Side-chain replacements in a minibinder against a thioredoxin-like fold domain-containing protein

The starting design is a 67-residue minibinder that lays two helices across helices and loops of its target, a thioredoxin-like fold domain-containing protein. All structures and outcomes described here are predictions from a model, and real binding may differ.

The target sequence, possibly one domain of the protein, is: MKVEIFGSGCPRCKQTEKVMKMAVEELGTNATVEKVTDMMVMMEKGIISTPAVAIDGEIVLSGKIPSLEEAKKLLKNRL

The starting design is: SPARRARLARILKALIKNQKRDDKAYLKKIKAGDLGGKTLEEALALYAEAARSIKENEAMYERMVSN

Modelled complex:
């Protein structure tokens, strides 16, 4: 399971990455969490609002910081 | 292809609009003293980083729509 956080130069993007990493750790999964800042990649995916979160290539959240409980739910839906 | 380039340009324009809105909102929080545990210097650096990203994206947009 691969978690991608899309965003560049965005205070909310840093918090989103932190929350997703915490959720992965608390669920005890082997998911990877990666930050993606390449604008071409973001545009190809149709991302118009950051932060955006993808799990295994599917956008599951955009334009907000998830709560820890929301982050766990997003990950559990993909397990 | 010209259609793909036009689609990407529309996406980039929308992203820039949202970046500008978010950066204005962040500056408003800084002026109100709502720094989220950051120093003022750190918060202003994040604001400036976002402003640079916006300028870079505007330049990219201009190149995509120029001929």
């Amino acid at each position: 399971m691969k978690v991608e956080i899309f965003g560049s130069g965005c205070p909310r993007c840093k918090q989103t990455e932190k929350v997703m990493k915490m959720a992965v750790e608390e669920l005890g999964t082997n998911a990877t969490v990666e930050k993606v800042t390449d604008m071409m990649v973001m545009m190809e995916k149709g991302i118009i609002s950051t932060p955006a979160v993808a799990i295994d290539g599917e956008i599951v959240l955009s334009g907000k910081i998830p709560s820890l409980e929301e982050a766990k739910k997003l990950l559990k839906n993909r397990l | 292809s010209p259609a793909r380039r036009a689609r990407l340009a529309r996406i980039l324009k929308a992203l820039i609009k949202n970046q500008k809105r978010d950066d204005k909102a962040y500056l408003k929080k800084i002026k109100a003293g709502d720094l989220g545990g950051k120093t003022l210097e750190e918060a202003l650096a994040l604001y400036a980083e976002a402003a640079r990203s916006i300028k870079e994206n505007e330049a990219m947009y201009e190149r995509m729509v120029s001929n």

On the binder's first helix, Leu8, Ile11, Leu12, Ala14 and Leu15 cover a largely nonpolar target surface that includes Met39, Met43, Gly46 and Ile48. Binder Arg4 and Asp22 form salt bridges with target Glu44 and Arg12, respectively, and binder Asn18 hydrogen-bonds to the backbone of target Ile48. Binder Tyr26 meets target Pro11, as does Leu46 from the second helix, whose Glu49 and Asn57 rest against target Gly9 and Met39. Each trial alters the baseline, meaning the best design so far, and is compared with it.

The first trial, L12G/N57Y, is expected to help and becomes the baseline. Where Asn57 touches only target Met39, the tyrosine also reaches target Ser8 and Met42 and hydrogen-bonds to the backbone of Thr37. Gly12 gives up most of the leucine's contact with target Met43, but binder Leu15 and Ile16 gain contacts, and binder Glu49 pairs with target Lys14. The ring's reach and a closer approach of the first helix could both contribute.

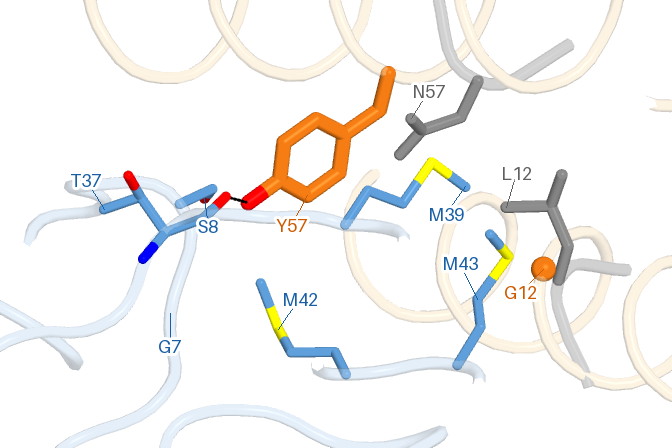
N57Y and L12G, with old side chains in gray, new in orange, and target residues including Ser8, Thr37, Met39 and Met43 in blue. The close-ups each come from a single predicted structure, whose polar contacts are dashed; the text counts only contacts that most of the models share.

I11T/L46I is expected to hurt, and the baseline stays. Thr11 keeps the isoleucine's contacts with target Met43, Gly46 and Ile48, though its hydroxyl may suit that nonpolar patch less well. Position 46 shifts from target Lys14 to Pro11, and binder Met64 loses target Met40.

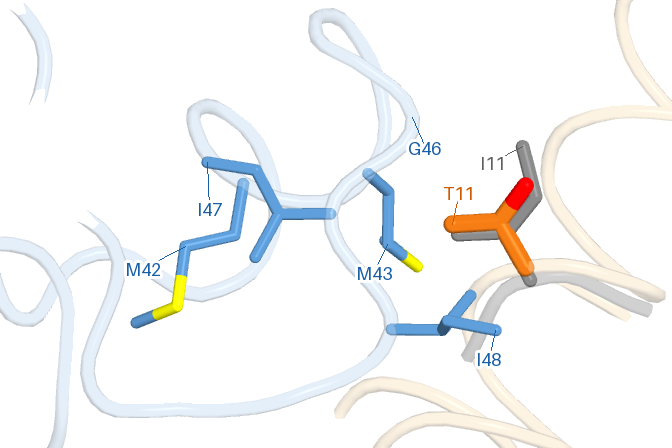
I11T beside target Met43, Gly46 and Ile48.

The replacements R4H/Y26Q are expected to hurt and are set aside. Histidine, shorter than arginine and mostly uncharged, loses the salt bridge to target Glu44 and finds no lasting partner. Gln26 still meets target Pro11, but without an aromatic face to offer the proline ring. Either change could matter, and binder Met64 again parts from target Met40.

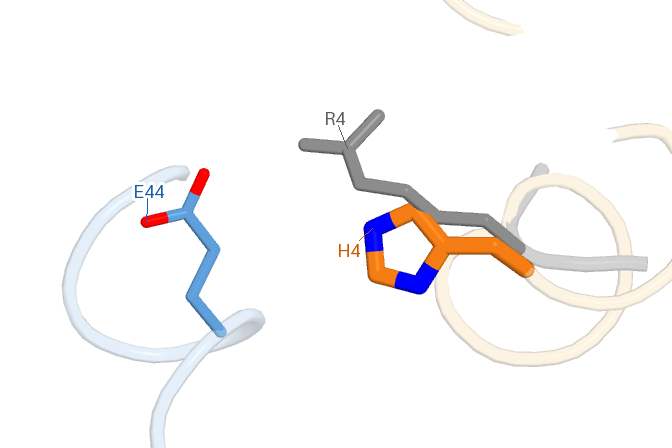
R4H with target Glu44.

I11L/G12R is expected to hurt severely and is discarded. The binder can no longer be placed reliably on the target, so there are no new contacts to explain the result. One possibility is that a long, charged arginine fits poorly where glycine lies close to target Met39 and Met43.

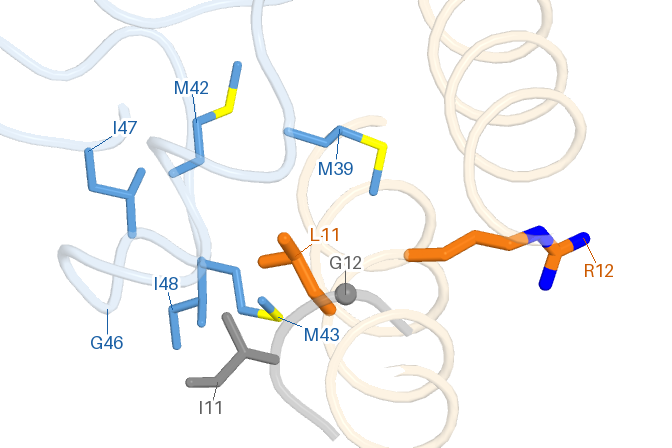
I11L and G12R with target Met39, Met43, Gly46 and Ile48.

With I11M/E49S, the change is expected to hurt, leaving the baseline in place. Met11 covers the same target residues as isoleucine, whereas Ser49 loses the salt bridge to target Lys14 and makes no persistent contact. The missing charge pair is the more visible cost, although the flexible methionine may also play a part.

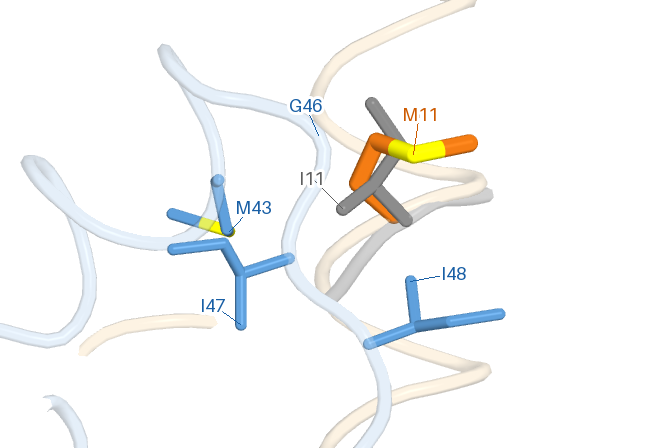
I11M near target Met43, Gly46 and Ile48.

Together, S53A/M64F are expected to help, and both are carried forward. Ala53 gives up the serine's hydrogen bond to the backbone of target Ser8 and only grazes that residue. Phe64 lies against target Met40 and Met43, as the methionine does, while binder Tyr61 gains contact with target Met39. Aromatic rings often pair well with methionine, which may outweigh the lost bond.

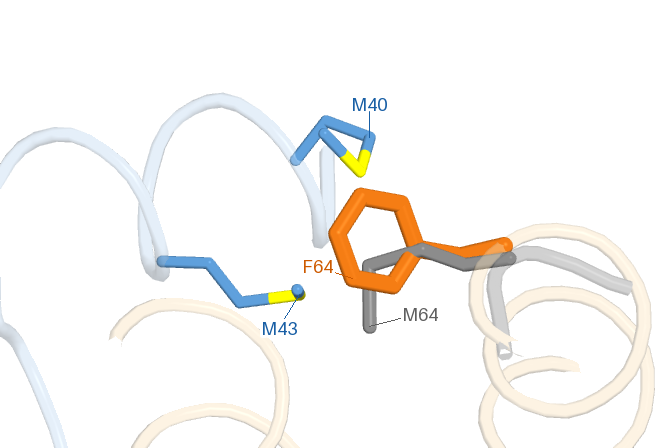
M64F with target Met40 and Met43.

A53S/Y57N, which restores two starting residues, is expected to hurt and is not kept. Ser53 recovers its bond to the backbone of target Ser8, but Asn57 retains only target Met39 among the tyrosine's partners, and binder Met60 loses its contact with that methionine. The recovered bond apparently cannot make up for these losses.

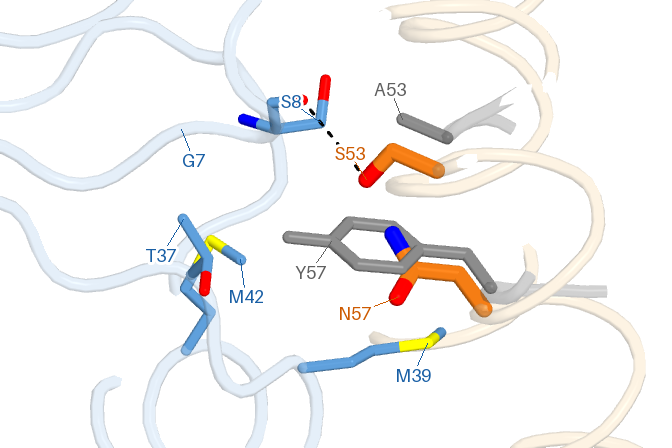
Y57N and A53S beside target Ser8, Thr37, Met39 and Met42.

The trial of Y26R/F64Y is expected to hurt greatly, so the baseline holds. Arg26 abandons target Pro11 and brings a positive charge near target Arg12, which suggests repulsion. Tyr64 keeps target Met40 and Met43, though its hydroxyl may carry a cost. Elsewhere, despite some gains, binder Ile11, Leu46 and Ala50 lose target Ile48, Lys14 and Cys10, respectively.

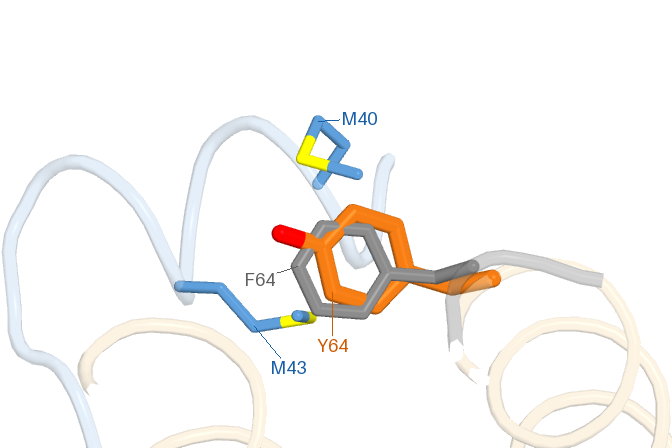
F64Y alongside target Met40 and Met43.

L46E/Y57D is expected to make little difference and is not adopted. Asp57 loses much of the tyrosine's reach but stays against target Met39 and hydrogen-bonds to target Ser8, while position 46 moves from target Lys14 to Pro11. The contacts do not fully explain the even result. Added negative charge near target Arg12 and Lys14 might offset the loss of the ring.

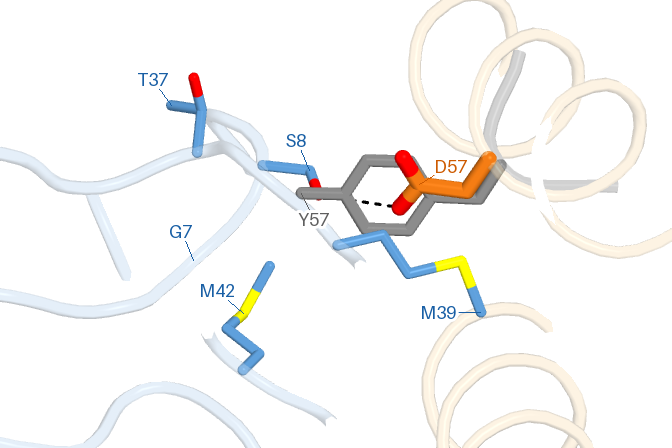
Y57D with target Ser8, Thr37, Met39 and Met42.

The pair Q19M/M60F is expected to help and gives a new baseline. Phe60 spans target Met39 and Met40, where the methionine reaches only Met39. Met19, like the glutamine, just brushes target Ser8 and Thr50, and adds a light touch on Met42. Another ring against the target's methionines is a plausible cause, though the less polar residue at 19 may share the credit.

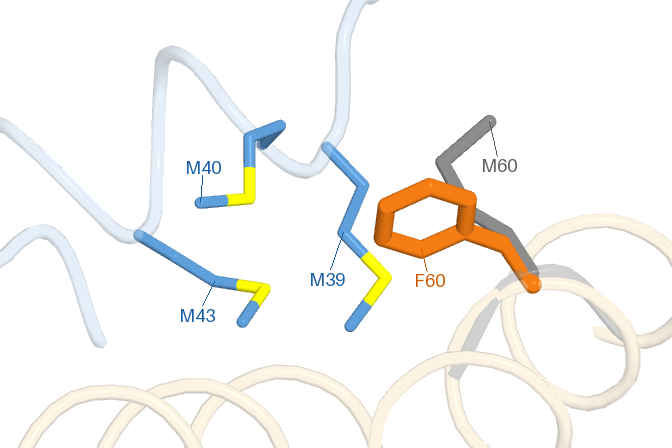
M60F near target Met39, Met40 and Met43.

Reverting through Y57N/F60M is expected to hurt, and both aromatic residues stay. Asn57 hydrogen-bonds to target Ser8 and touches Met39, but lets go of target Thr37 and Met42. Met60 here keeps the phenylalanine's partners, while binder Ala50 loses target Cys10. The reduced coverage at 57 seems the likeliest cost.

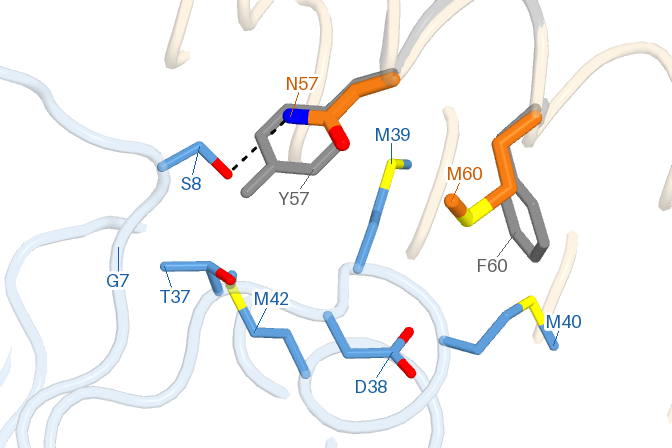
Y57N and F60M with target Ser8, Thr37, Met39, Met40 and Met42.

L8Y/F60M is expected to hurt and is dropped. Leu8 touches target Met43 and Glu44, but Tyr8 holds only Glu44, and Met60 no longer reaches target Met40. Binder Arg4 loses its salt bridge, and binder Leu15 and Phe64 separate from target Met39 and Met43, respectively. The bulkier tyrosine may be unsettling this end of the interface.

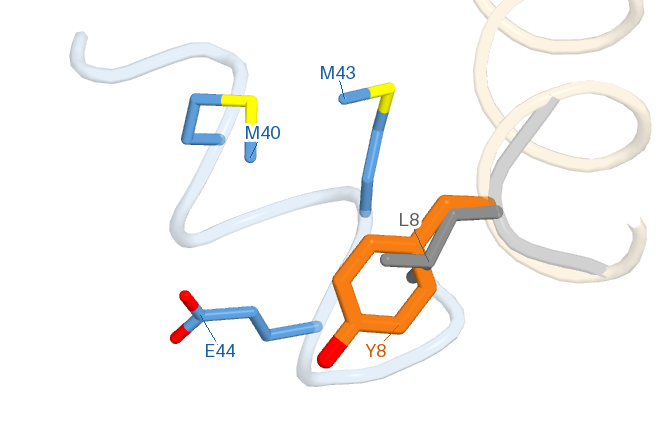
L8Y beside target Met40, Met43 and Glu44.

Introducing M19F/A50N is expected to hurt, so neither is retained. Phe19 turns light touches on target Ser8, Met42 and Thr50 into full contacts, and Asn50 keeps target Cys10 while adding a hydrogen bond to Ser8. However, binder Glu49 loses its salt bridge with target Lys14. Fitting larger side chains here may cost more than their new contacts return.

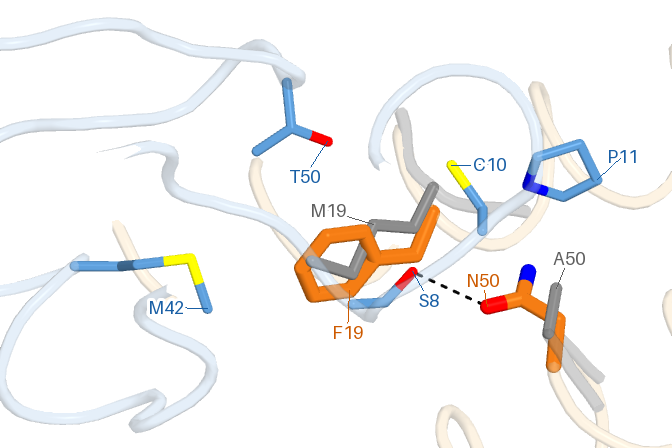
M19F and A50N among target Ser8, Cys10, Met42 and Thr50.

L15K/F60Y is expected to hurt by a wide margin and is rejected. Lys15 takes the leucine's place among target Met39, Met42 and Ile48 and hydrogen-bonds to target Thr50, probably poor compensation for putting a charge in nonpolar surroundings. Tyr60 keeps the phenylalanine's partners. Binder Asn18 switches its bond from the backbone of target Ile48 to Ser49, and binder Ile11 and Tyr61 lose target Ile48 and Met39, respectively.

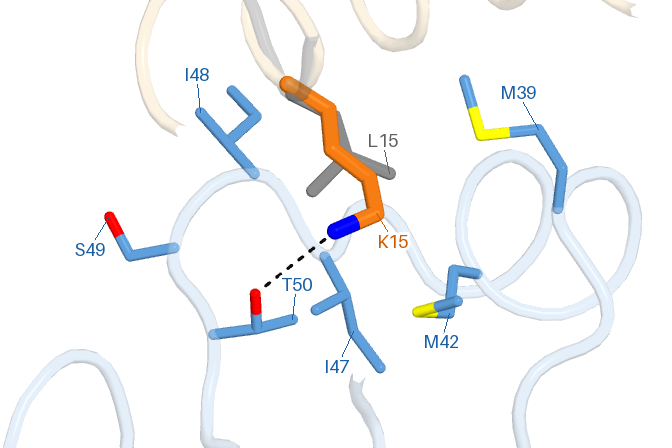
L15K with target Met39, Met42, Ile48 and Thr50.

The combination A14L/L15M is expected neither to help nor to hurt, and the baseline is unchanged. Leu14 rests on target Ile48 as alanine does. Met15 keeps target Met39 and Met42 and trades Ile48 for Met43. Both positions stay nonpolar, which may be why the change is tolerated.

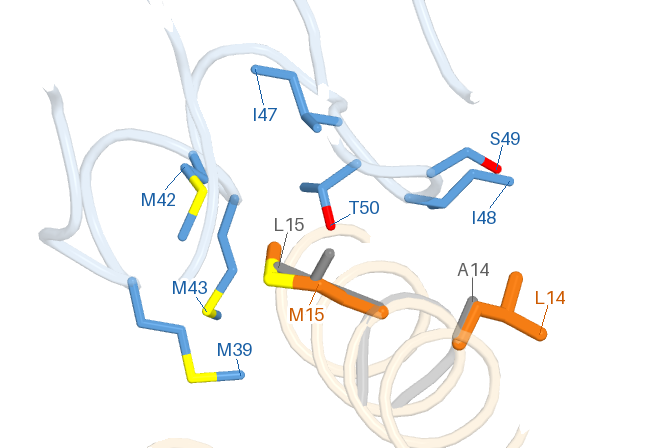
L15M and A14L near target Met39, Met42, Met43 and Ile48.

E49W/A53S is expected to hurt and goes no further. Trp49 lies against target Ser8 and Gly9 in place of the salt bridge to Lys14, and Ser53 this time only skims target Ser8, with no hydrogen bond. As with E49S, the result is consistent with a useful role for the charge pair.

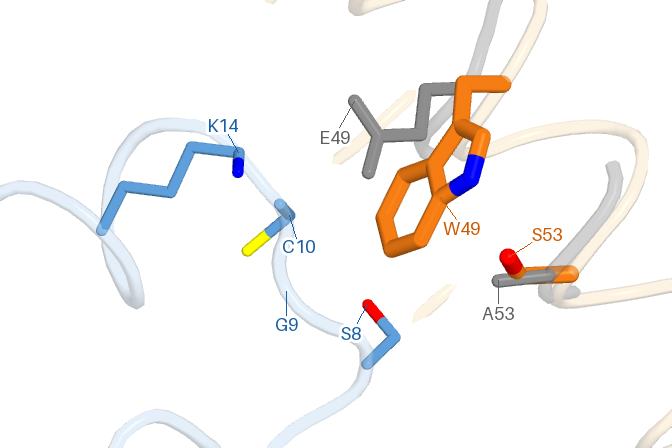
E49W and A53S beside target Ser8, Gly9 and Lys14.

Making the replacements L15Q/D22S is expected to hurt, and the baseline stands. Gln15 hydrogen-bonds to the backbone of target Met42 and Ile47 but loses the leucine's contact with Met39, and binder Ile11 slips off target Ile48. Ser22 gives up the salt bridge to target Arg12. Both the polar group at 15 and the missing charge could be responsible.

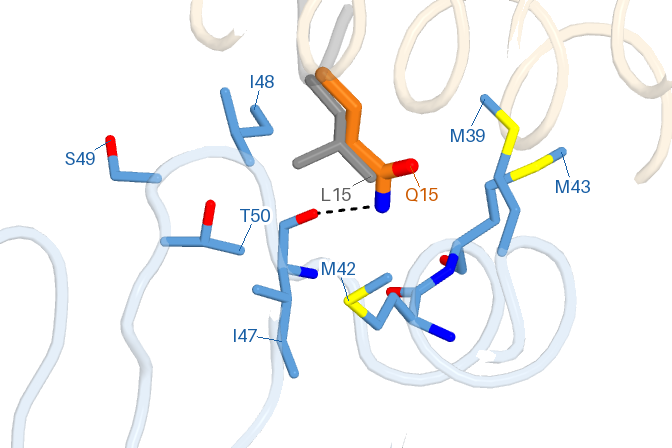
L15Q with target Met39, Met42, Ile47 and Ile48.

M19T/Y57L is expected to hurt and is left out. Thr19 remains marginal, losing the methionine's faint contact with target Met42. Leu57 touches target Met39 alone, without the tyrosine's reach to Ser8, Thr37 and Met42 or its backbone hydrogen bond. Nonpolar character by itself therefore seems insufficient at 57.

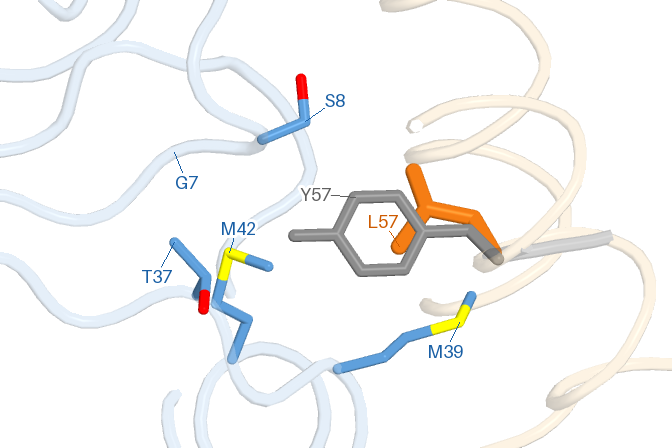
Y57L near target Ser8, Thr37, Met39 and Met42.

Little change is expected from I11V/A14T, which is not taken up. Val11 preserves the contacts with target Met43, Gly46 and Ile48, and Thr14 stays on Ile48. Binder Asn18 gains a hydrogen bond to target Ser49 while binder Leu15 loses target Met39, shifts that may roughly cancel.

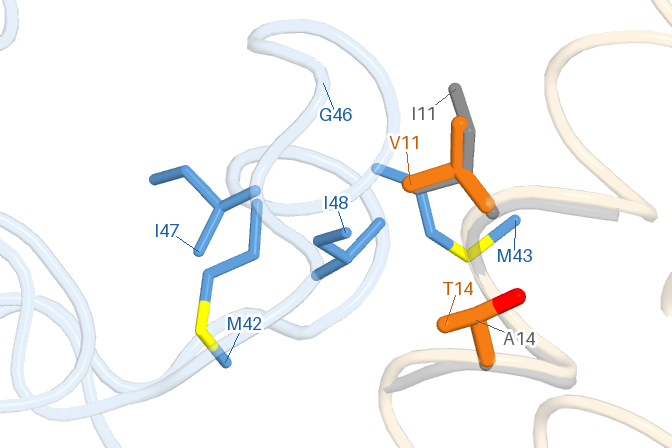
I11V and A14T beside target Met43, Gly46 and Ile48.

The best design overall carries L12G/Q19M/S53A/N57Y/M60F/M64F. It is predicted to be far better than the start, and its interface is modelled with confidence.

Its sequence is: SPARRARLARIGKALIKNMKRDDKAYLKKIKAGDLGGKTLEEALALYAEAARAIKEYEAFYERFVSN

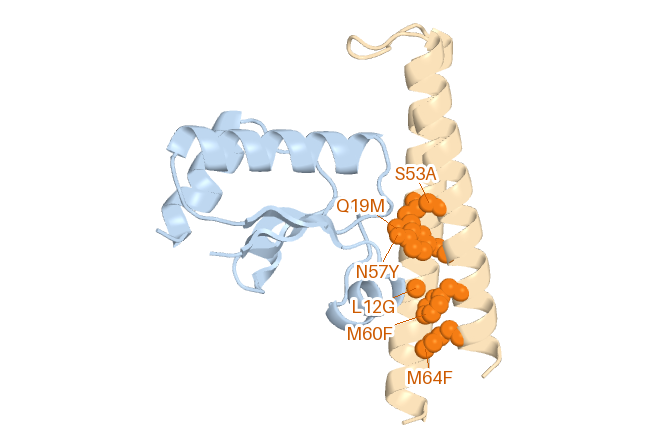
The whole final complex, with the target in pale blue, the binder in pale orange, and side chains that differ from the start as orange spheres.

The predictions favor a binder that covers the target's Met39, Met40, Met42 and Met43 with nonpolar and aromatic side chains, although every trial pairs two replacements, so individual roles remain inferences. On the binder's second helix, this means phenylalanine at 60 and 64, supported by Tyr61, and tyrosine at 57, which also bonds to the backbone of target Thr37. Aspartate at 57 is a comparable option in company with Glu46. On the first helix, aliphatic residues at 8, 11 and 15 carry the contact along to target Ile48, with some latitude for valine at 11, methionine at 15, and leucine or threonine at 14. The favored design keeps small residues at 12, 50 and 53, and methionine at 19.

Around this core, the predictions favor binder Arg4, Asp22 and Glu49 opposite target Glu44, Arg12 and Lys14, along with binder Asn18 at the backbone of target Ile48 and binder Tyr26 against target Pro11. They argue most strongly against positive charge at binder positions 12, 15 and 26, each part of a large predicted setback. They also discourage extra bulk or hydrogen bonds that come at the price of a salt bridge or of the nonpolar fit.